Designing a minibinder against a Myb/SANT-like protein

The target was a Myb/SANT-like domain-containing protein from Tuberaceae, the truffle family, and the sequence used may represent a single domain of it.

Target sequence: MAKTKWTEAMVETMLRILYEQVLQGERAENGFKKKAWTAAKEGLRVIHNIDLEASQLKAKWSNLKKDYDTYTAIKNNSGFGWDNIQGVPTAPDSVWDAYLKAHPEAEKFCL

Starting binder, 80 residues long: EEEEEEEDDPERIIGILLFVIARLTQRYLRRISAILKSAASSSSSSSSSSRDIARYNRLRRRYASLLRFYARLLRRRRAQ

The site was mostly helical. Target Leu15, Tyr19, Trp61, Leu64 and Tyr68 offered a hydrophobic surface, bordered by the charged Glu8, Glu12, Arg16, Lys65 and Asp69. The binder met it with two helices and an acidic N-terminal loop. All structures and binding outcomes here were predicted by a model rather than measured.

Each mutant was made from the best design so far, called the template, and compared with it. Edits always refer to binder positions, and they were carried forward only when a mutant became the new template.

1. Arg27Ile changed a first-helix arginine that only grazed target Glu8. Predicted affinity was about the same, and the starting design remained the template. The isoleucine packed against Glu8, but a nonpolar contact with a charged residue at the edge of the site probably offered little.

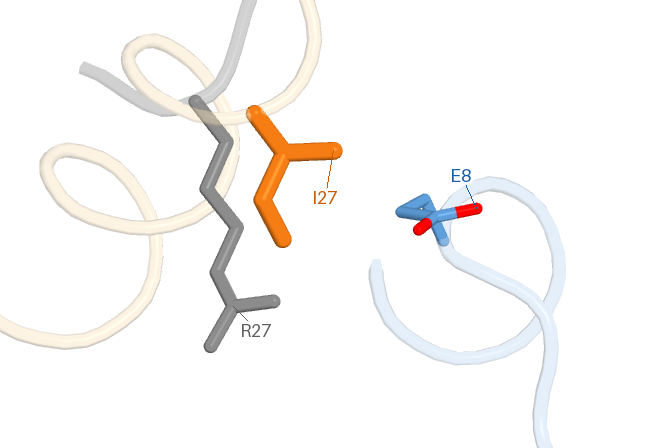
Arg27Ile beside target Glu8, with the old side chain in gray, the new one in orange and the target in blue. In every panel, a dashed line is a polar contact in that particular model; some don't hold up in repeat predictions, and the text doesn't count them.

2. Leu73Ile replaced a second-helix leucine that lay against target Tyr19. The mutant came out ahead in the prediction and became the template. Isoleucine lay against the same tyrosine, so the contacts did not explain the gain. Its branch point, nearer the backbone, may have fitted the ring better.

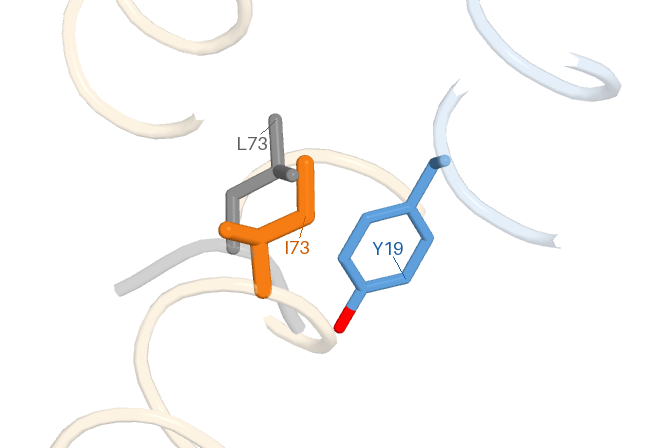
Leu73Ile beside target Tyr19.

3. Glu6Asp shortened a loop residue that had a backbone hydrogen bond with target Phe32 and a salt bridge with target Lys65. The prediction hardly moved. Aspartate kept the salt bridge, shifted the backbone bond to target Gly31 and hydrogen-bonded to target Trp61, apparently exchanging one polar arrangement for an equivalent one.

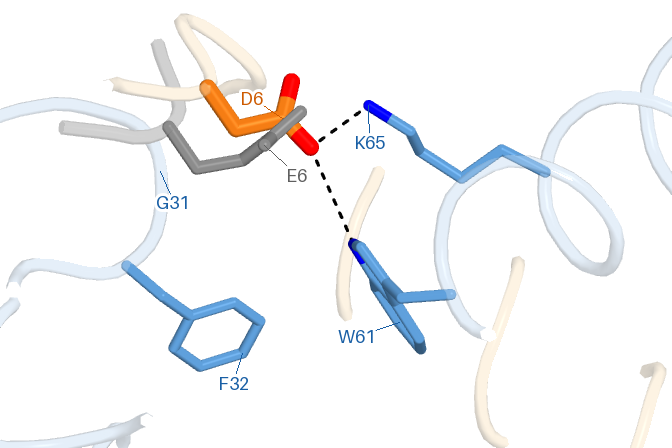
Glu6Asp with target Gly31, Phe32, Trp61 and Lys65.

4. Phe19Trp/Phe69Tyr altered an aromatic residue on each helix. Binder Phe19 had rested against target Asp67, Tyr68, Tyr71 and Phe109, and binder Phe69 against target Leu15, Arg16 and Tyr19. Predicted affinity was far lower, and both edits were dropped. The tryptophan kept the same partners, whereas the tyrosine lost target Leu15 and Tyr19, stayed against Arg16, and hydrogen-bonded to the Arg16 backbone and to Glu20. Its hydroxyl may have drawn the ring off the hydrophobic surface, or the tryptophan may have fitted poorly; the pair could not distinguish these explanations.

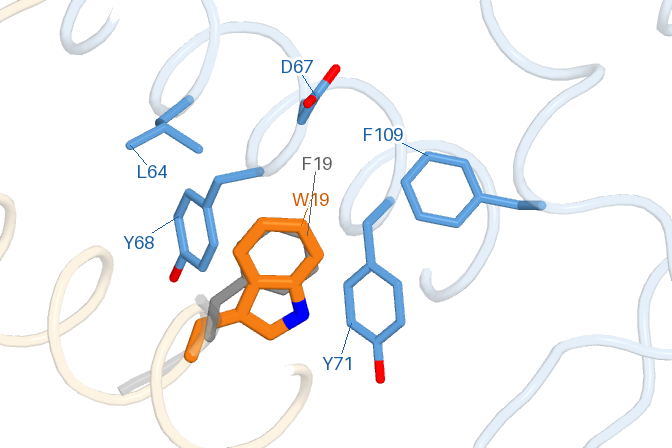
Phe19Trp among target Leu64, Asp67, Tyr68, Tyr71 and Phe109.

5. Arg72Glu/Arg76Tyr replaced two second-helix arginines. Binder Arg72 had sat near the like charge of target Arg16. Binder Arg76 had touched target Leu23 and formed a salt bridge with Glu26, but also lay near target Arg27. This mutant was a better predicted binder and became the template. The glutamate packed against target Tyr19, the tyrosine covered target Tyr19, Val22 and Leu23, and binder Asp8 gained packing against target Lys65. Relief of charge repulsion and broader hydrophobic coverage were both plausible causes, although neither edit was tested alone.

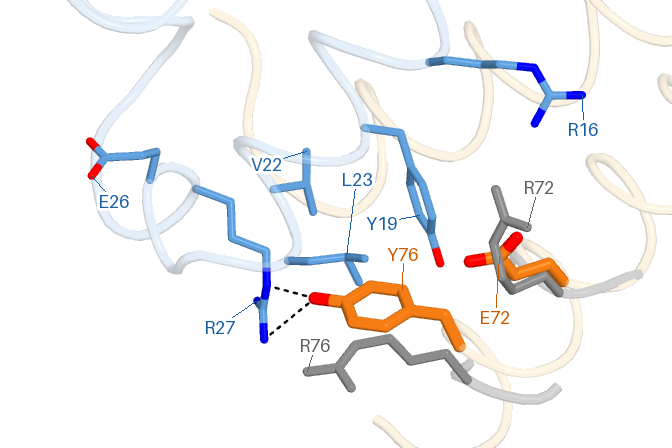
Arg72Glu/Arg76Tyr with target Arg16, Tyr19, Val22, Leu23, Glu26 and Arg27.

6. Ile21Leu/Tyr76Ser changed an isoleucine that scarcely reached target Leu15 and the tyrosine lying over target Tyr19, Val22 and Leu23. The pair was expected to reduce affinity and was not kept. Leucine made fuller contact with Leu15, but serine only brushed Tyr19 and Leu23, and binder Asp8 lost its packing against target Lys65. Removal of the aromatic cover seemed the likelier cause, though a cost from the leucine could not be excluded.

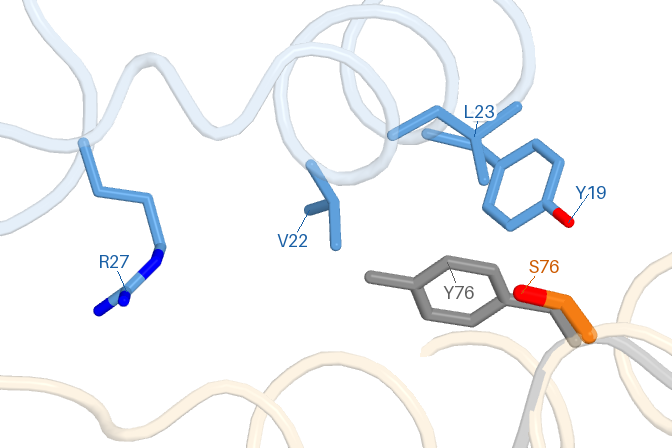
Tyr76Ser with target Tyr19, Val22, Leu23 and Arg27.

7. Ile16Thr/Ile21Trp replaced one isoleucine seated against target Trp61, Lys65 and Tyr68, and another at the fringe of target Leu15. The mutant came out behind in the prediction. Threonine kept the old partners and added target Leu64, while tryptophan reached target Glu12, Leu15 and Arg16. Elsewhere, binder Tyr28 lost its packing with target Glu8, binder Phe69 lost target Leu15, and binder Ser65 lost its backbone hydrogen bond to target Arg16. Binder Arg12 also came up against the like charge of target Lys65. A polar group in a hydrophobic seat, a bulky ring displacing its neighbors, or both could have been responsible.

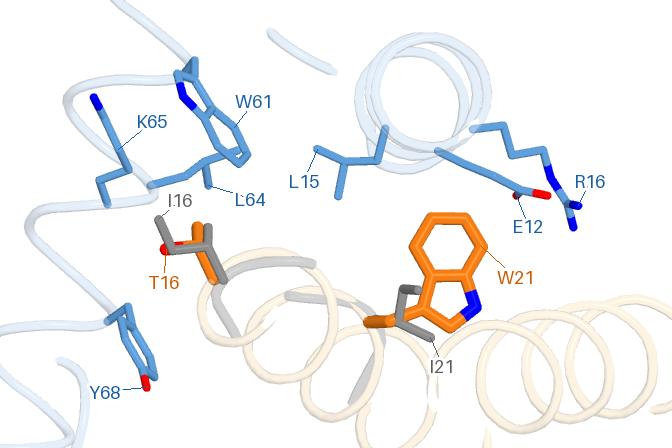
Ile16Thr/Ile21Trp with target Glu12, Leu15, Arg16, Trp61, Leu64, Lys65 and Tyr68.

8. Gly15Arg/Gln26His edited two first-helix residues with only glancing contacts, the glycine with target Tyr68 and the glutamine with target Ile85 and Gln86. The mutant finished level with the template in the prediction. Arginine packed against Tyr68 and hydrogen-bonded to it, and histidine settled against Gln86. These peripheral contacts were perhaps too exposed to water to add much.

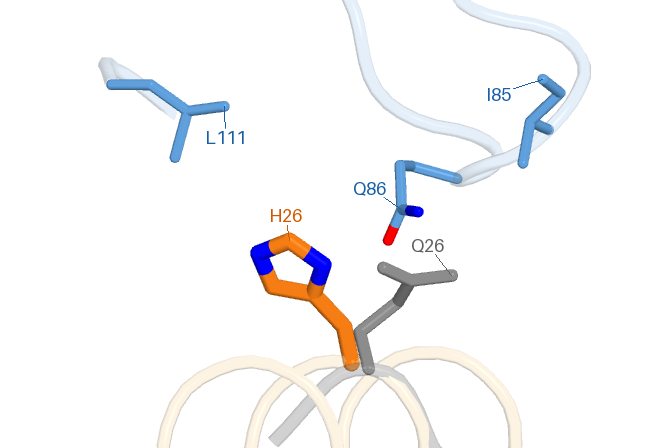
Gln26His with target Ile85, Gln86 and Leu111.

9. Gln26His was next made alone, again replacing the glutamine that skimmed target Ile85 and Gln86. Predicted affinity was essentially unchanged. Histidine once more leaned on Gln86, and the result suggested that the previous pair had not concealed a gain cancelled by a loss.

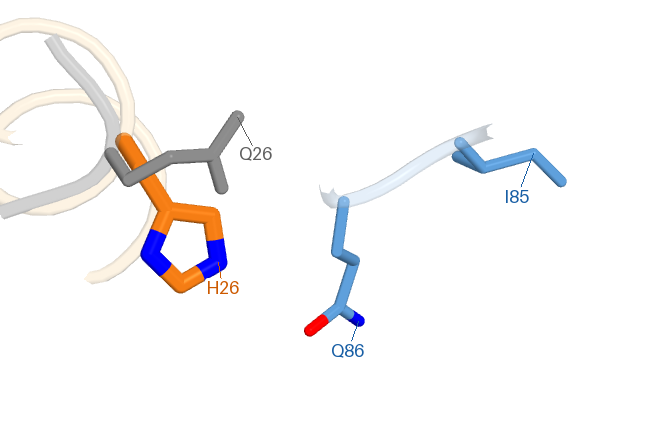
Gln26His beside target Ile85 and Gln86.

10. Glu5Leu/Leu24Asn changed a loop glutamate with no lasting target contact and a leucine that touched target Glu8, Val11 and Glu12. The mutant was neither a better nor a poorer predicted binder. The new leucine grazed target Glu29 and Asn30, while asparagine stayed against Glu8 and hydrogen-bonded to Glu12. Binder Tyr28 also bonded to target Glu12, binder Arg23 traded target Phe109 for a salt bridge with Asp67, and binder Ser65 lost its hydrogen bonds to target Arg16. Gains and losses may have balanced.

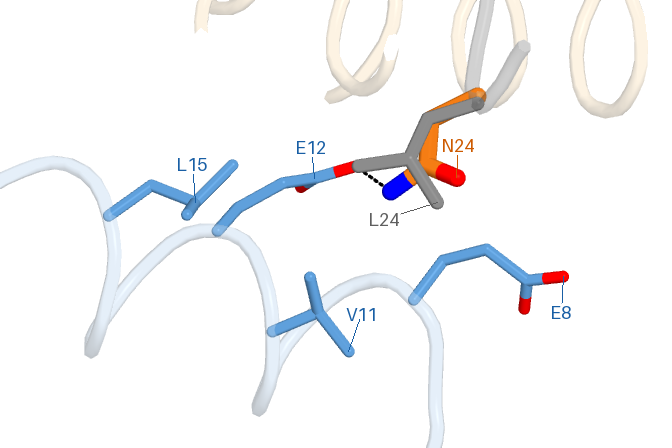
Leu24Asn with target Glu8, Val11, Glu12 and Leu15.

11. Gln26His/Arg27Ile combined two earlier edits. The glutamine lightly touched target Ile85 and Gln86, and in this template the arginine packed against target Glu8 and formed a salt bridge with it. No clear change in affinity was predicted. Histidine hydrogen-bonded to the backbone of target Ile85 and contacted Gln86 and Gly87, while isoleucine kept only the packing with Glu8. The salt bridge was apparently either dispensable or compensated.

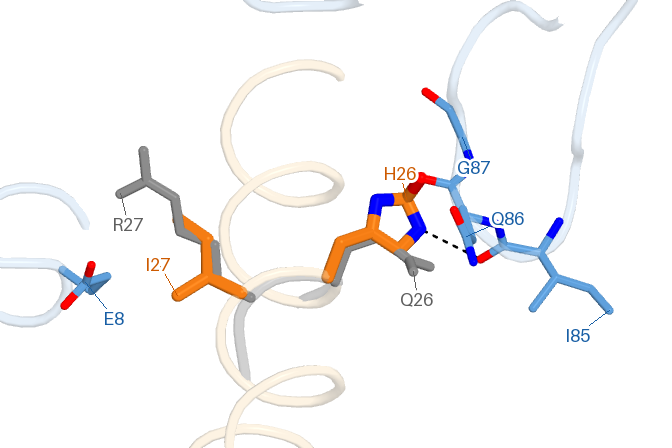
Gln26His/Arg27Ile with target Glu8, Ile85, Gln86 and Gly87.

12. Glu6Ala/Pro10Leu replaced two residues that had no persistent target contact in this template. Predicted affinity held steady. Alanine brushed target Asn30, leucine packed against target Arg27, and binder Arg23 gained a salt bridge with target Asp67. These additions probably lay too far toward the rim of the site to matter.

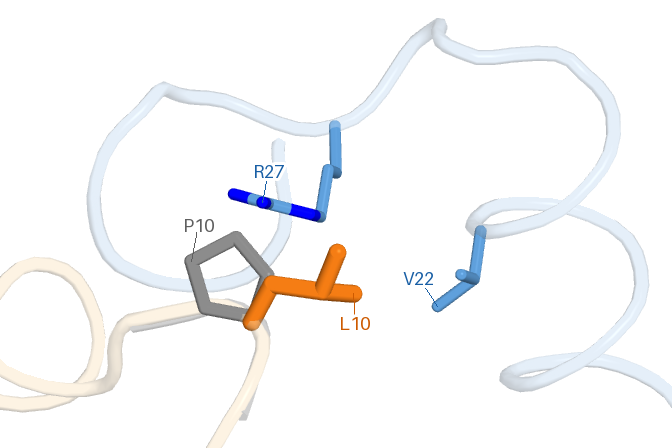
Pro10Leu with target Val22 and Arg27.

13. Pro10Leu/Ile14Leu changed the same unengaged proline together with an isoleucine resting on target Tyr19. The prediction placed the mutant alongside the template. Binder Leu10 just reached target Val22, and binder Leu14 kept only a faint contact with Tyr19. Loosening that contact may have cost little because several other binder residues surrounded the tyrosine.

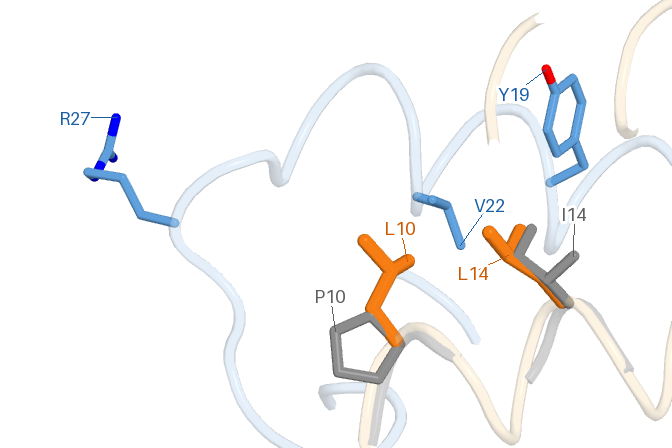
Pro10Leu/Ile14Leu with target Tyr19, Val22 and Arg27.

14. Gln26Ala/Phe69Trp trimmed the glutamine near target Ile85 and Gln86 and enlarged the ring lying on target Leu15, Arg16 and Tyr19. Predicted affinity stayed about where it was. Alanine grazed Gln86, and tryptophan retained the ring's partners, as tyrosine in mutant 4 had not. However, binder Leu17 lost its packing with target Trp61, as did binder Glu72 and Tyr76 with target Tyr19. The larger ring seemed to be accommodated, possibly at its neighbors' expense.

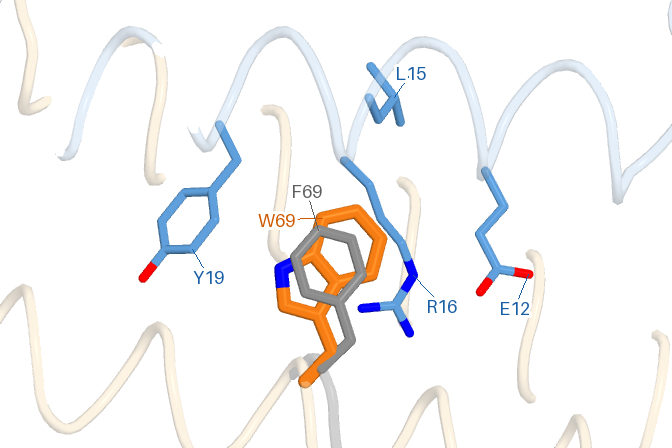
Phe69Trp with target Glu12, Leu15, Arg16 and Tyr19.

15. Glu5Asp/Glu72His edited a loop residue with no stable partner and the glutamate lying against target Tyr19. The mutant was a comparable predicted binder. Aspartate remained unengaged, histidine both packed against Tyr19 and hydrogen-bonded to it, and binder Asp8 lost its packing with target Lys65. A negative charge at binder position 72 therefore appeared unnecessary, and any benefit there in mutant 5 may have come from removing the arginine.

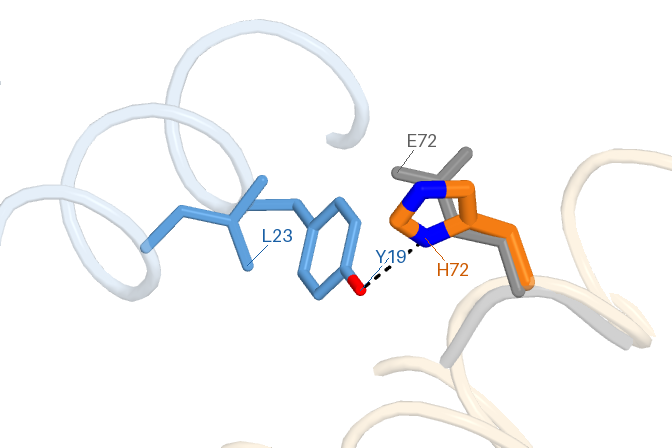
Glu72His with target Tyr19 and Leu23.

16. Pro10Leu alone replaced the proline at the start of the first helix, which had no regular contact with the target. The edit was expected to leave affinity much as it was. Leucine only skimmed target Val22, presumably burying too little surface to count.

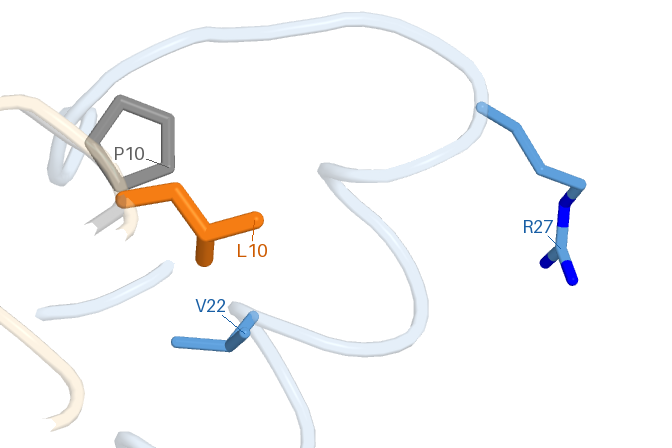
Pro10Leu shown with target Val22 and Arg27.

17. Val20Ala shrank a first-helix residue packed against target Leu15 and Leu64. The mutant came out even in the prediction. Alanine still touched both leucines, and binder Ile16 gained contact with target Leu64, so a small repacking may have made up for the lost volume.

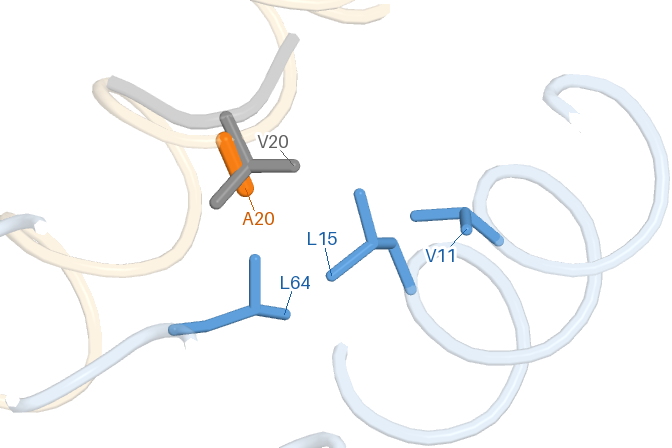
Val20Ala with target Val11, Leu15 and Leu64.

18. Leu17Met replaced a leucine nestled among target Leu15, Tyr19 and Trp61. Predicted affinity was similar, and the template was retained. Methionine kept Tyr19 and Trp61 and exchanged Leu15 for target Leu18, suggesting that a flexible hydrophobic chain of similar size could fill the same space.

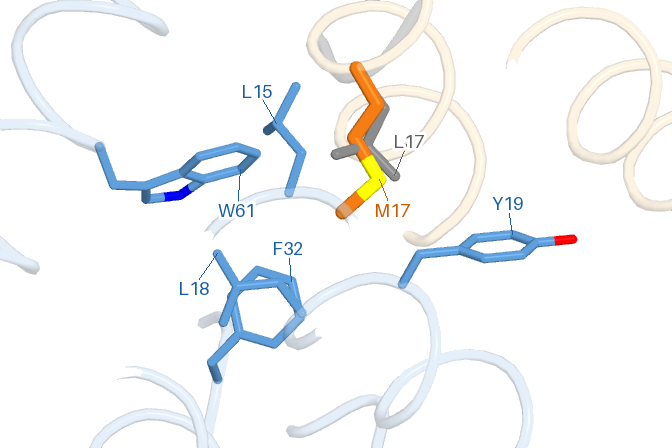
Leu17Met among target Leu15, Leu18, Tyr19, Phe32 and Trp61.

The best design overall was mutant 5, which carried Arg72Glu/Leu73Ile/Arg76Tyr relative to the start. Its predicted affinity was higher than that of the starting design, and its interface was modelled with confidence.

Final binder sequence: EEEEEEEDDPERIIGILLFVIARLTQRYLRRISAILKSAASSSSSSSSSSRDIARYNRLRRRYASLLRFYAEILRYRRAQ

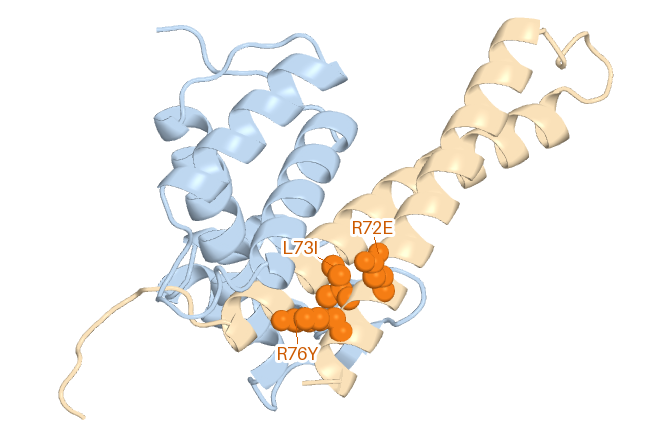
The final complex, with the target in pale blue, the binder in pale orange and the side chains changed from the start as orange spheres.

The predictions favored a binder that covered the target's hydrophobic surface with both helices. On the first, binder Ile16, Leu17, Phe19 and Val20 carried the interface across target Leu15, Trp61, Leu64 and Tyr68, with methionine tolerated at 17 and alanine at 20. On the second, where the gains arose, the favored arrangement surrounded target Tyr19: phenylalanine or tryptophan at binder position 69, glutamate or histidine at 72, isoleucine at 73, and tyrosine at 76 extending over target Val22 and Leu23. Complementary charges lined the edge, pairing binder Asp8, Arg12 and Arg31 with target Lys65, Asp69 and Glu8, respectively.

The predictions argued against arginines at binder positions 72 and 76, close to the target's own arginines. They also disfavored tryptophan at 19 with tyrosine at 69, leucine at 21 with serine at 76, and threonine at 16 with tryptophan at 21. Each of these three pairs put a more polar side chain at a hydrophobic contact, a pattern worth avoiding even though no single edit was isolated as the cause. Extra contacts at peripheral binder positions such as 10, 15 and 26 brought no predicted benefit.